The target was a short-chain dehydrogenase/reductase from leotiomyceta.

Target sequence: MAPGLKSVLITGCSAGGIGGGLAEAFHEKGYHVFATARTPSKISQSLAEAPNVTVLTLDVLSSELIAAAVESVTKVTGGKLDVLVNNSGTMMVMPALDSSIEEGKRLFDTNYWAVLAMIQAFAPLLIEAKGCIVNNTSVSGVVPFGAFGSIYNSSKAAALLGSESWRLELAPLGVRTITLVTAAVKSNVFTNLKPTKIPENSYYYGIKGYIEELCDGRLQASGITSKQFGVKVVREVEKGRTGKYWVGGGAVSARYAIWLLPESMMDRLLAFLFPFAKLLQTYVKSKE

Starting minibinder sequence: SRDELILKILIYVFHELDGEYTKKEIIDFLYDLFKDPSDFTKEEIKEFLDNEDEVVEEMKEFMQ

This is the structural model for those sequences.
Amino acid sequence: MAPGLKSVLITGCSAGGIGGGLAEAFHEKGYHVFATARTPSKISQSLAEAPNVTVLTLDVLSSELIAAAVESVTKVTGGKLDVLVNNSGTMMVMPALDSSIEEGKRLFDTNYWAVLAMIQAFAPLLIEAKGCIVNNTSVSGVVPFGAFGSIYNSSKAAALLGSESWRLELAPLGVRTITLVTAAVKSNVFTNLKPTKIPENSYYYGIKGYIEELCDGRLQASGITSKQFGVKVVREVEKGRTGKYWVGGGAVSARYAIWLLPESMMDRLLAFLFPFAKLLQTYVKSKE
Amino acid sequence: SRDELILKILIYVFHELDGEYTKKEIIDFLYDLFKDPSDFTKEEIKEFLDNEDEVVEEMKEFMQ
């Protein structure tokens, strides 16, 4: 690592995703980037071959791989980490009544518990650097965008409130925390997900086509690019932000709509934008 | 007014959705949303939408 560079570790850096855009943006700003993924070959070749980039195999669910990542960062930096970006996450789209509790627990392992595990493991390096943690959460943790995401939404709400709670605890230790409240970002991650299959015995089977289409990425089509997202995040890190940052396509309007609209108006807006209840009632009436 | 501010933020939301909904669909939704108590006629809502560019610029400044 060249002397005097700041360092960043980013979870979930597969090409075409938010983590890849973050890694590129931090690298262009002169950071030494620890680009991590469960499958490192999915990290873009141009990033992996760039100077001042270290590629690490990291599954955030593996305590052994987390410890190995701490050792690798320590060896390269001499015992500091300036920025930790907790970006790894997974999505689930399924009616609550049809959801596997065990799959839901595993989703929380990734979206919530792994974030805390990463913070615990890197805390000594972050404290030494007087560094910054960036936790990627979601507007879906604030209002139920996208319908049929109750477990995913709940996991992002837990991460959001957890991140804000940890921010208060870590500040007196000299560590800043930025809680990203992320709206729409263009990503090919959704085009690679397996389609949700609604069980034949579901109360929602009559609208399974609507539910299955929620997985095709159309909700993110109006979003900013992952690179634009990365540039905005790096800017906020460099400005010294602490606390929430609303970012992505529609983020600012969502923030103000959530602040200003009474609950009944918000419910009616969401029903207009995501009209599954009307669609389900139309199906029910067609059987009468 | 508070209701006018809410109306303007919703016009901005629909502006960001660009072409997802017809002007008629937006007018009908907004009219029903404010209907009880009624704060806006459909013609008043249409006037705001006819001046969408001015509303959008105002809301960009407000939300800075």

All structures and binding effects described here were predicted by computer, not measured.

The first mutant applied p.Phe34Tyr + p.Phe62Asp to the starting design, which served as the template. The binder's Phe34 had rested against target Met265, and its Phe62 against target Tyr256. The predicted outcome was a large loss of binding, so the template stayed as it was. Tyr34 still met Met265, but Asp62 had no lasting partner, and new contacts elsewhere did not compensate. Trading an aromatic ring for a short, charged group was the likelier cause, though the edits were not tested separately.

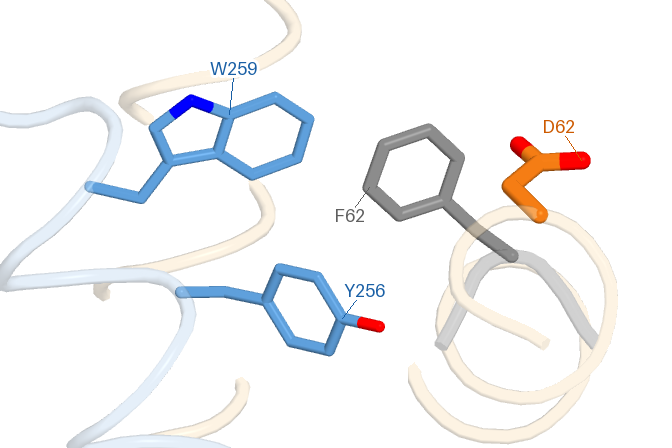
The p.Phe62Asp edit near target Tyr256 and Trp259, with the old side chain in gray, the new one in orange and target residues in blue. Each close-up shows one of several predicted models, with close polar atoms joined by dashes; the text goes by what most predictions agree on, which may be fewer bonds.

In the binder's first helix, p.Val13Ile replaced a valine that only grazed target Ser253. The change increased the predicted affinity, and this mutant became the template. Ile13 brushed both Ser253 and Ala257 of the target, while binder Ile6 picked up target Met265. The extra carbon probably helped fill the space beside two small target residues.

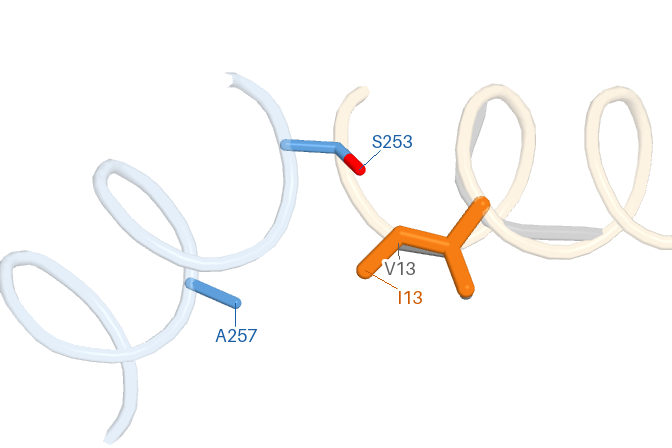
The p.Val13Ile edit beside target Ser253 and Ala257.

The edit p.Arg2Met removed an arginine that hydrogen-bonded to the backbone of target Leu260. This variant of the template was predicted to be a far weaker binder and was dropped. Met2 made no stable contact and binder Ile6 lost target Met265, although binder Asp32 gained a salt bridge to target Arg268. Methionine's side chain cannot donate a hydrogen bond, so the start of the helix probably lost an anchor.

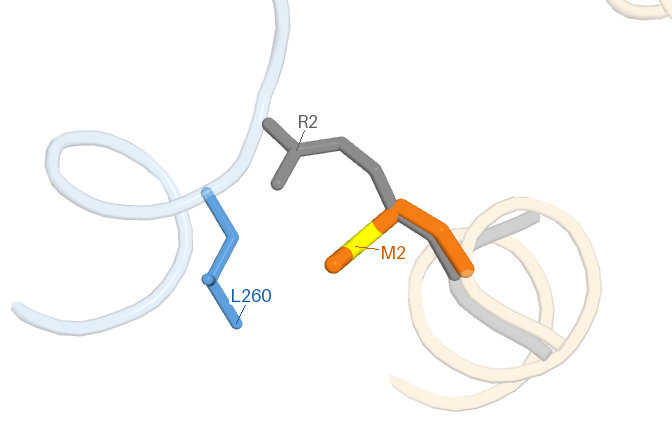
The p.Arg2Met edit next to target Leu260.

In the third helix, p.Glu43Asp shortened a glutamate that had no regular contact with the target. The computed consequence for complex formation was negligible, and the template kept Glu43. Aspartate likewise stayed clear of the target and carried the same charge, which may be why little changed.

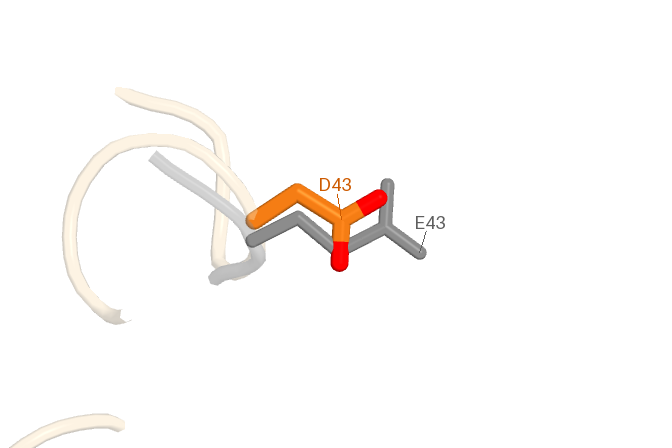
The p.Glu43Asp edit, with no target residue close enough to draw.

One position along, p.Glu44Gln altered another glutamate with no steady partner on the target. The binder's modelled grip tightened, and the edit joined the template. Gln44 did not engage the target either, so the contacts do not explain the gain. Removing a negative charge from this acidic binder may have helped indirectly.

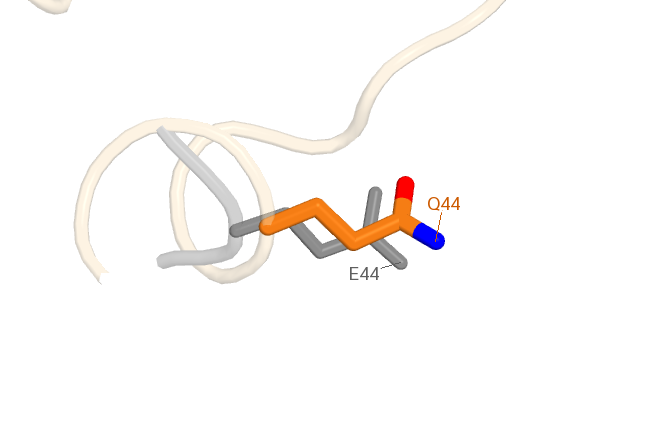
The p.Glu44Gln edit, with no target residue near enough to show.

The pair p.Ile9Met + p.Glu25Pro changed an isoleucine that lay against target Ser253 and Tyr256, and a glutamate that skimmed target Phe272. The result was a predicted loss of binding, and neither edit was kept. Met9 retained both partners and added target Leu260, while Pro25 still skimmed Phe272. The binder's third helix also gained contacts with target Trp259 and Tyr256. Proline lacks the backbone hydrogen that helices rely on and may have disturbed the second helix, but the flexible methionine could also have been costly.

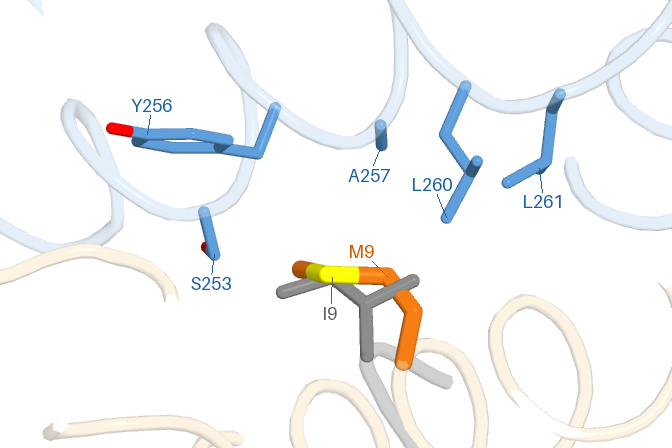
The p.Ile9Met edit among target Ser253, Tyr256, Ala257, Leu260 and Leu261.

Near the binder's C-terminus, p.Met63Trp replaced a methionine nestled against target Val252 and Tyr256. The change sharply decreased the computed affinity and was discarded. Trp63 kept Tyr256 but left Val252 for target Arg255 and Trp259. Meanwhile, binder Arg2 lost its hydrogen bond, and binder Ile6 and Tyr12 parted from target Leu261 and Ser253, respectively. The bulky ring seemed to win its new contacts by shifting the first helix out of position.

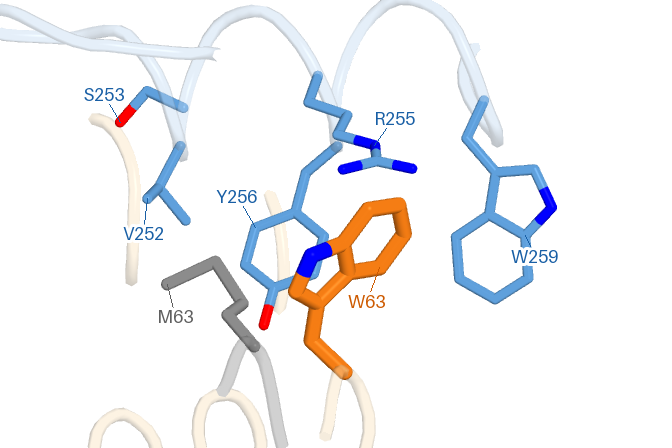
The p.Met63Trp edit with target Val252, Ser253, Arg255, Tyr256 and Trp259.

With p.Phe29Tyr, a hydroxyl was added to a second-helix ring that sat among target Arg268, Leu269 and Phe272. The mutant was modelled as a much weaker binder than the template, so Phe29 stayed. Tyr29 kept those neighbors and hydrogen-bonded to the backbone of Leu269. Binder Ile9 gained target Ala257 and Leu260, while binder Ile6 lost Leu260. The new bond may not have repaid the cost of pulling a hydroxyl out of water and fitting it into a largely oily site.

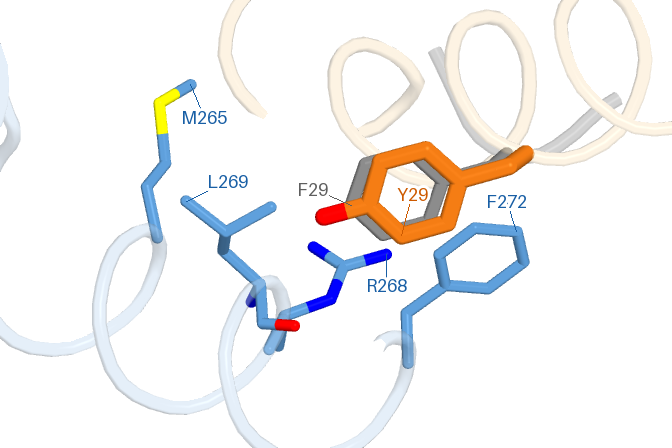
The p.Phe29Tyr edit facing target Met265, Arg268, Leu269 and Phe272.

The mutant p.Glu16Gly + p.Phe62Leu replaced a glutamate hydrogen-bonded to target Ser253 and the ring that leaned on target Tyr256. For complex formation, the prediction was a large loss, and the template was retained. Neither new residue held a contact, and the binder's other contacts were reshuffled, with Ile6 losing target Leu260 and Met265. Glycine has no side chain to bond with and tends to destabilize helices, while leucine apparently could not stand in for the ring. Either edit, or both, could have been responsible.

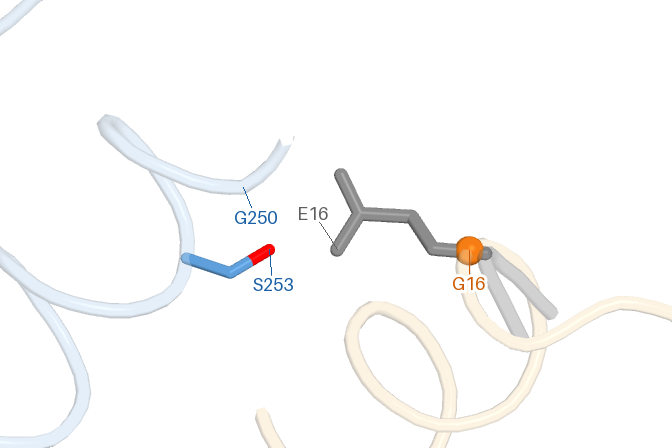
The p.Glu16Gly edit near target Gly250 and Ser253.

Next, p.Ile9Leu + p.Phe34Leu altered the binder where Ile9 met target Ser253 and Tyr256 and where Phe34 met target Met265. Its predicted grip tightened, and both edits were carried forward. Leu9 kept the old partners and also reached target Ala257, while Leu34 stayed on Met265. Leucine branches farther from the backbone than isoleucine and favors helices, which may have improved the fit, but the gain could not be assigned to either edit alone.

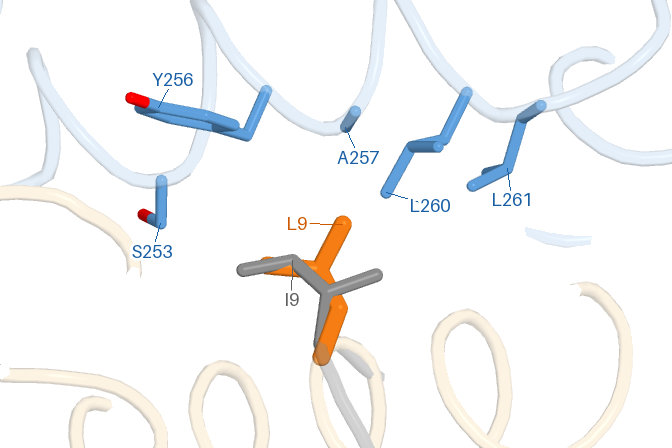
The p.Ile9Leu edit among target Ser253, Tyr256, Ala257, Leu260 and Leu261.

The edit p.Glu25Gln neutralized the glutamate at the fringe of target Phe272. The outcome was no real change in predicted binding, and the edit was not adopted. Gln25 touched Phe272 just as lightly, suggesting that the charge mattered little here.

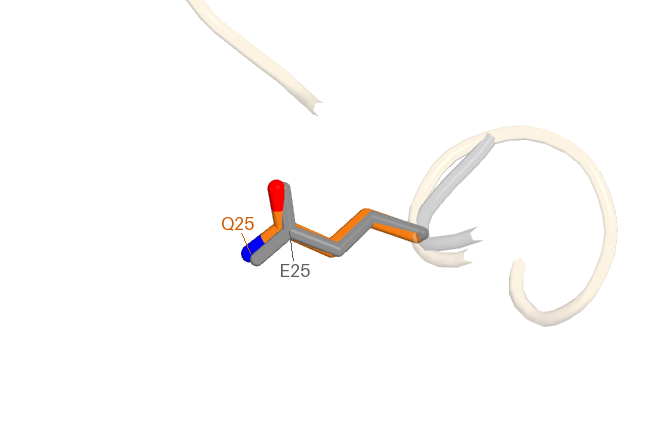
The p.Glu25Gln edit, with no target residue within drawing range.

In p.Leu5Phe + p.Leu17Ile, one of the original leucines had pressed on target Leu260, and the other had just reached target Leu273. Together the changes decreased the expected affinity, so both leucines stayed. Phe5 remained on Leu260, and Ile17 made fuller contact with Leu273, leaving the loss unexplained by contacts. A bulkier ring, or isoleucine's branching close to the backbone, might have suited the first helix less well.

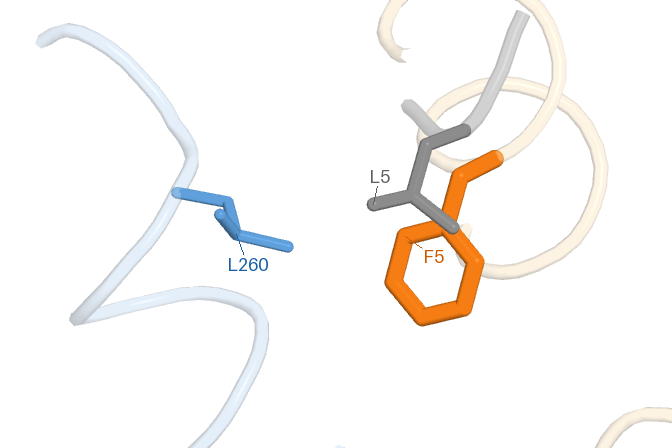
The p.Leu5Phe edit beside target Leu260.

Also in the first helix, p.Phe14Ile removed a ring that lay against target Phe272. This variant was a weaker predicted binder than the template and was set aside. Ile14 still met Phe272, and nearby binder residues gained contacts with target Leu261, Leu269 and Leu273, but binder Tyr21 lost Leu273. Those additions probably did not make up for the pairing of two aromatic rings.

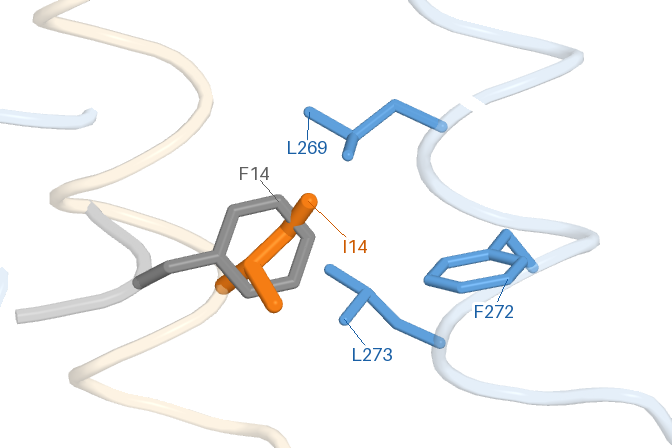
The p.Phe14Ile edit with target Leu269, Phe272 and Leu273.

The edit p.Phe48Tyr changed a third-helix ring that had no consistent contact with the target. It made essentially no difference to modelled complex formation and was left out. Tyr48 also stayed off the interface, where the added hydroxyl was apparently tolerated.

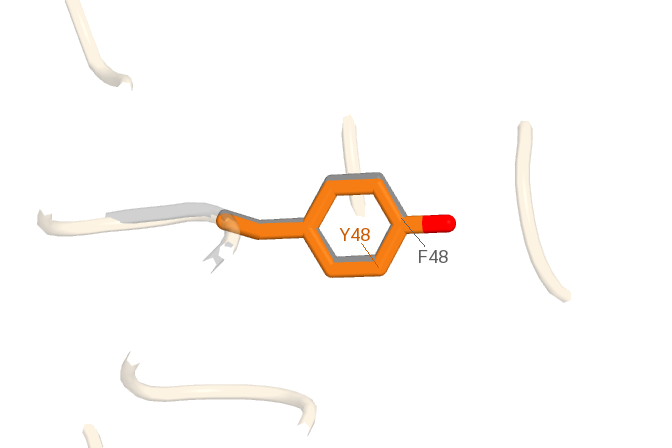
The p.Phe48Tyr edit, with no target residue close enough to appear.

In the loop after the first helix, p.Glu20Met altered a glutamate that did not engage the target. The binder's computed grip stayed about as it was, and so the template was unchanged. Met20 found no partner either, so its hydrophobic side chain presumably had nothing to add.

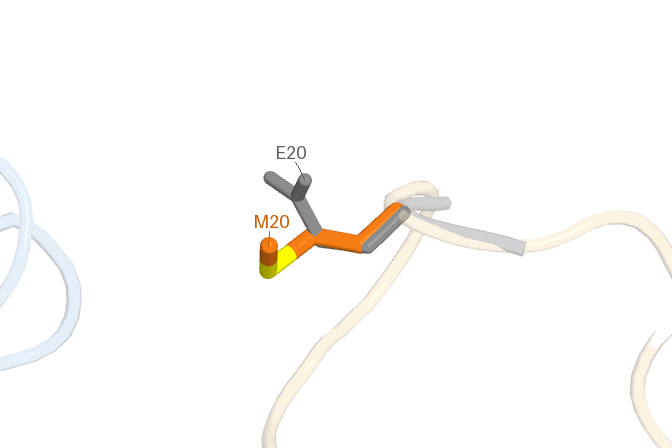
The p.Glu20Met edit, with no target residue near enough to draw.

The best design overall carried p.Ile9Leu + p.Val13Ile + p.Phe34Leu + p.Glu44Gln. It was predicted to bind far better than the starting design, and its interface was modelled with confidence.

Final sequence: SRDELILKLLIYIFHELDGEYTKKEIIDFLYDLLKDPSDFTKEQIKEFLDNEDEVVEEMKEFMQ

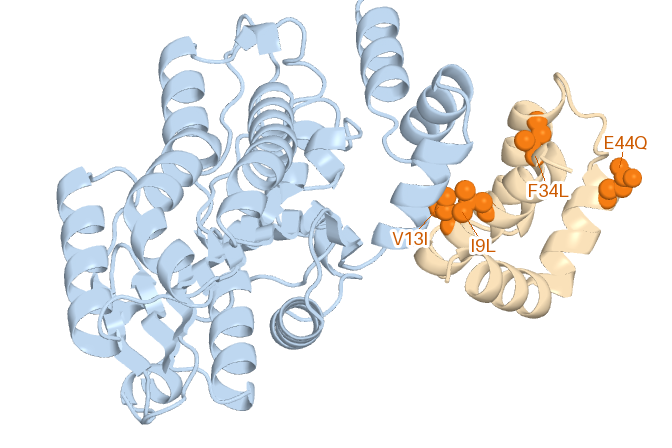
The final complex, with the target in pale blue, the binder in pale orange and the side chains that differ from the start as orange spheres.

The predictions favored a binder that covered the target's mostly helical, hydrophobic stretch from Val252 to Leu273 with well-fitted nonpolar side chains. Aliphatic residues suited binder positions 5, 6, 9, 10 and 13, which together faced target Ser253, Tyr256, Ala257, Leu260, Leu261 and Leu269. Leucines at binder positions 33 and 34 covered target Met265. The binder's aromatic Phe14, Tyr21 and Phe29 gathered around target Phe272, while its Phe62 and the slimmer Met63 held target Tyr256. Polar links completed the interface: binder Arg2 to the backbone of target Leu260, binder Glu16 to target Ser253, and binder Asp32 to target Arg268. Away from the interface, glutamine was preferred to glutamate at binder position 44.

Within the binder, the predictions argued against losing Arg2 or the ring at position 14, adding a hydroxyl at 29, or placing tryptophan at 63. Less certainly, because these edits came in pairs, they disfavored glycine at 16, proline at 25, nonaromatic residues at 62, and phenylalanine at 5 combined with isoleucine at 17. Several weaker mutants gained contacts, so new contacts alone were a poor guide. The predictions favored modest changes in shape that preserved the polar anchors and the aromatic packing around target Tyr256 and Phe272.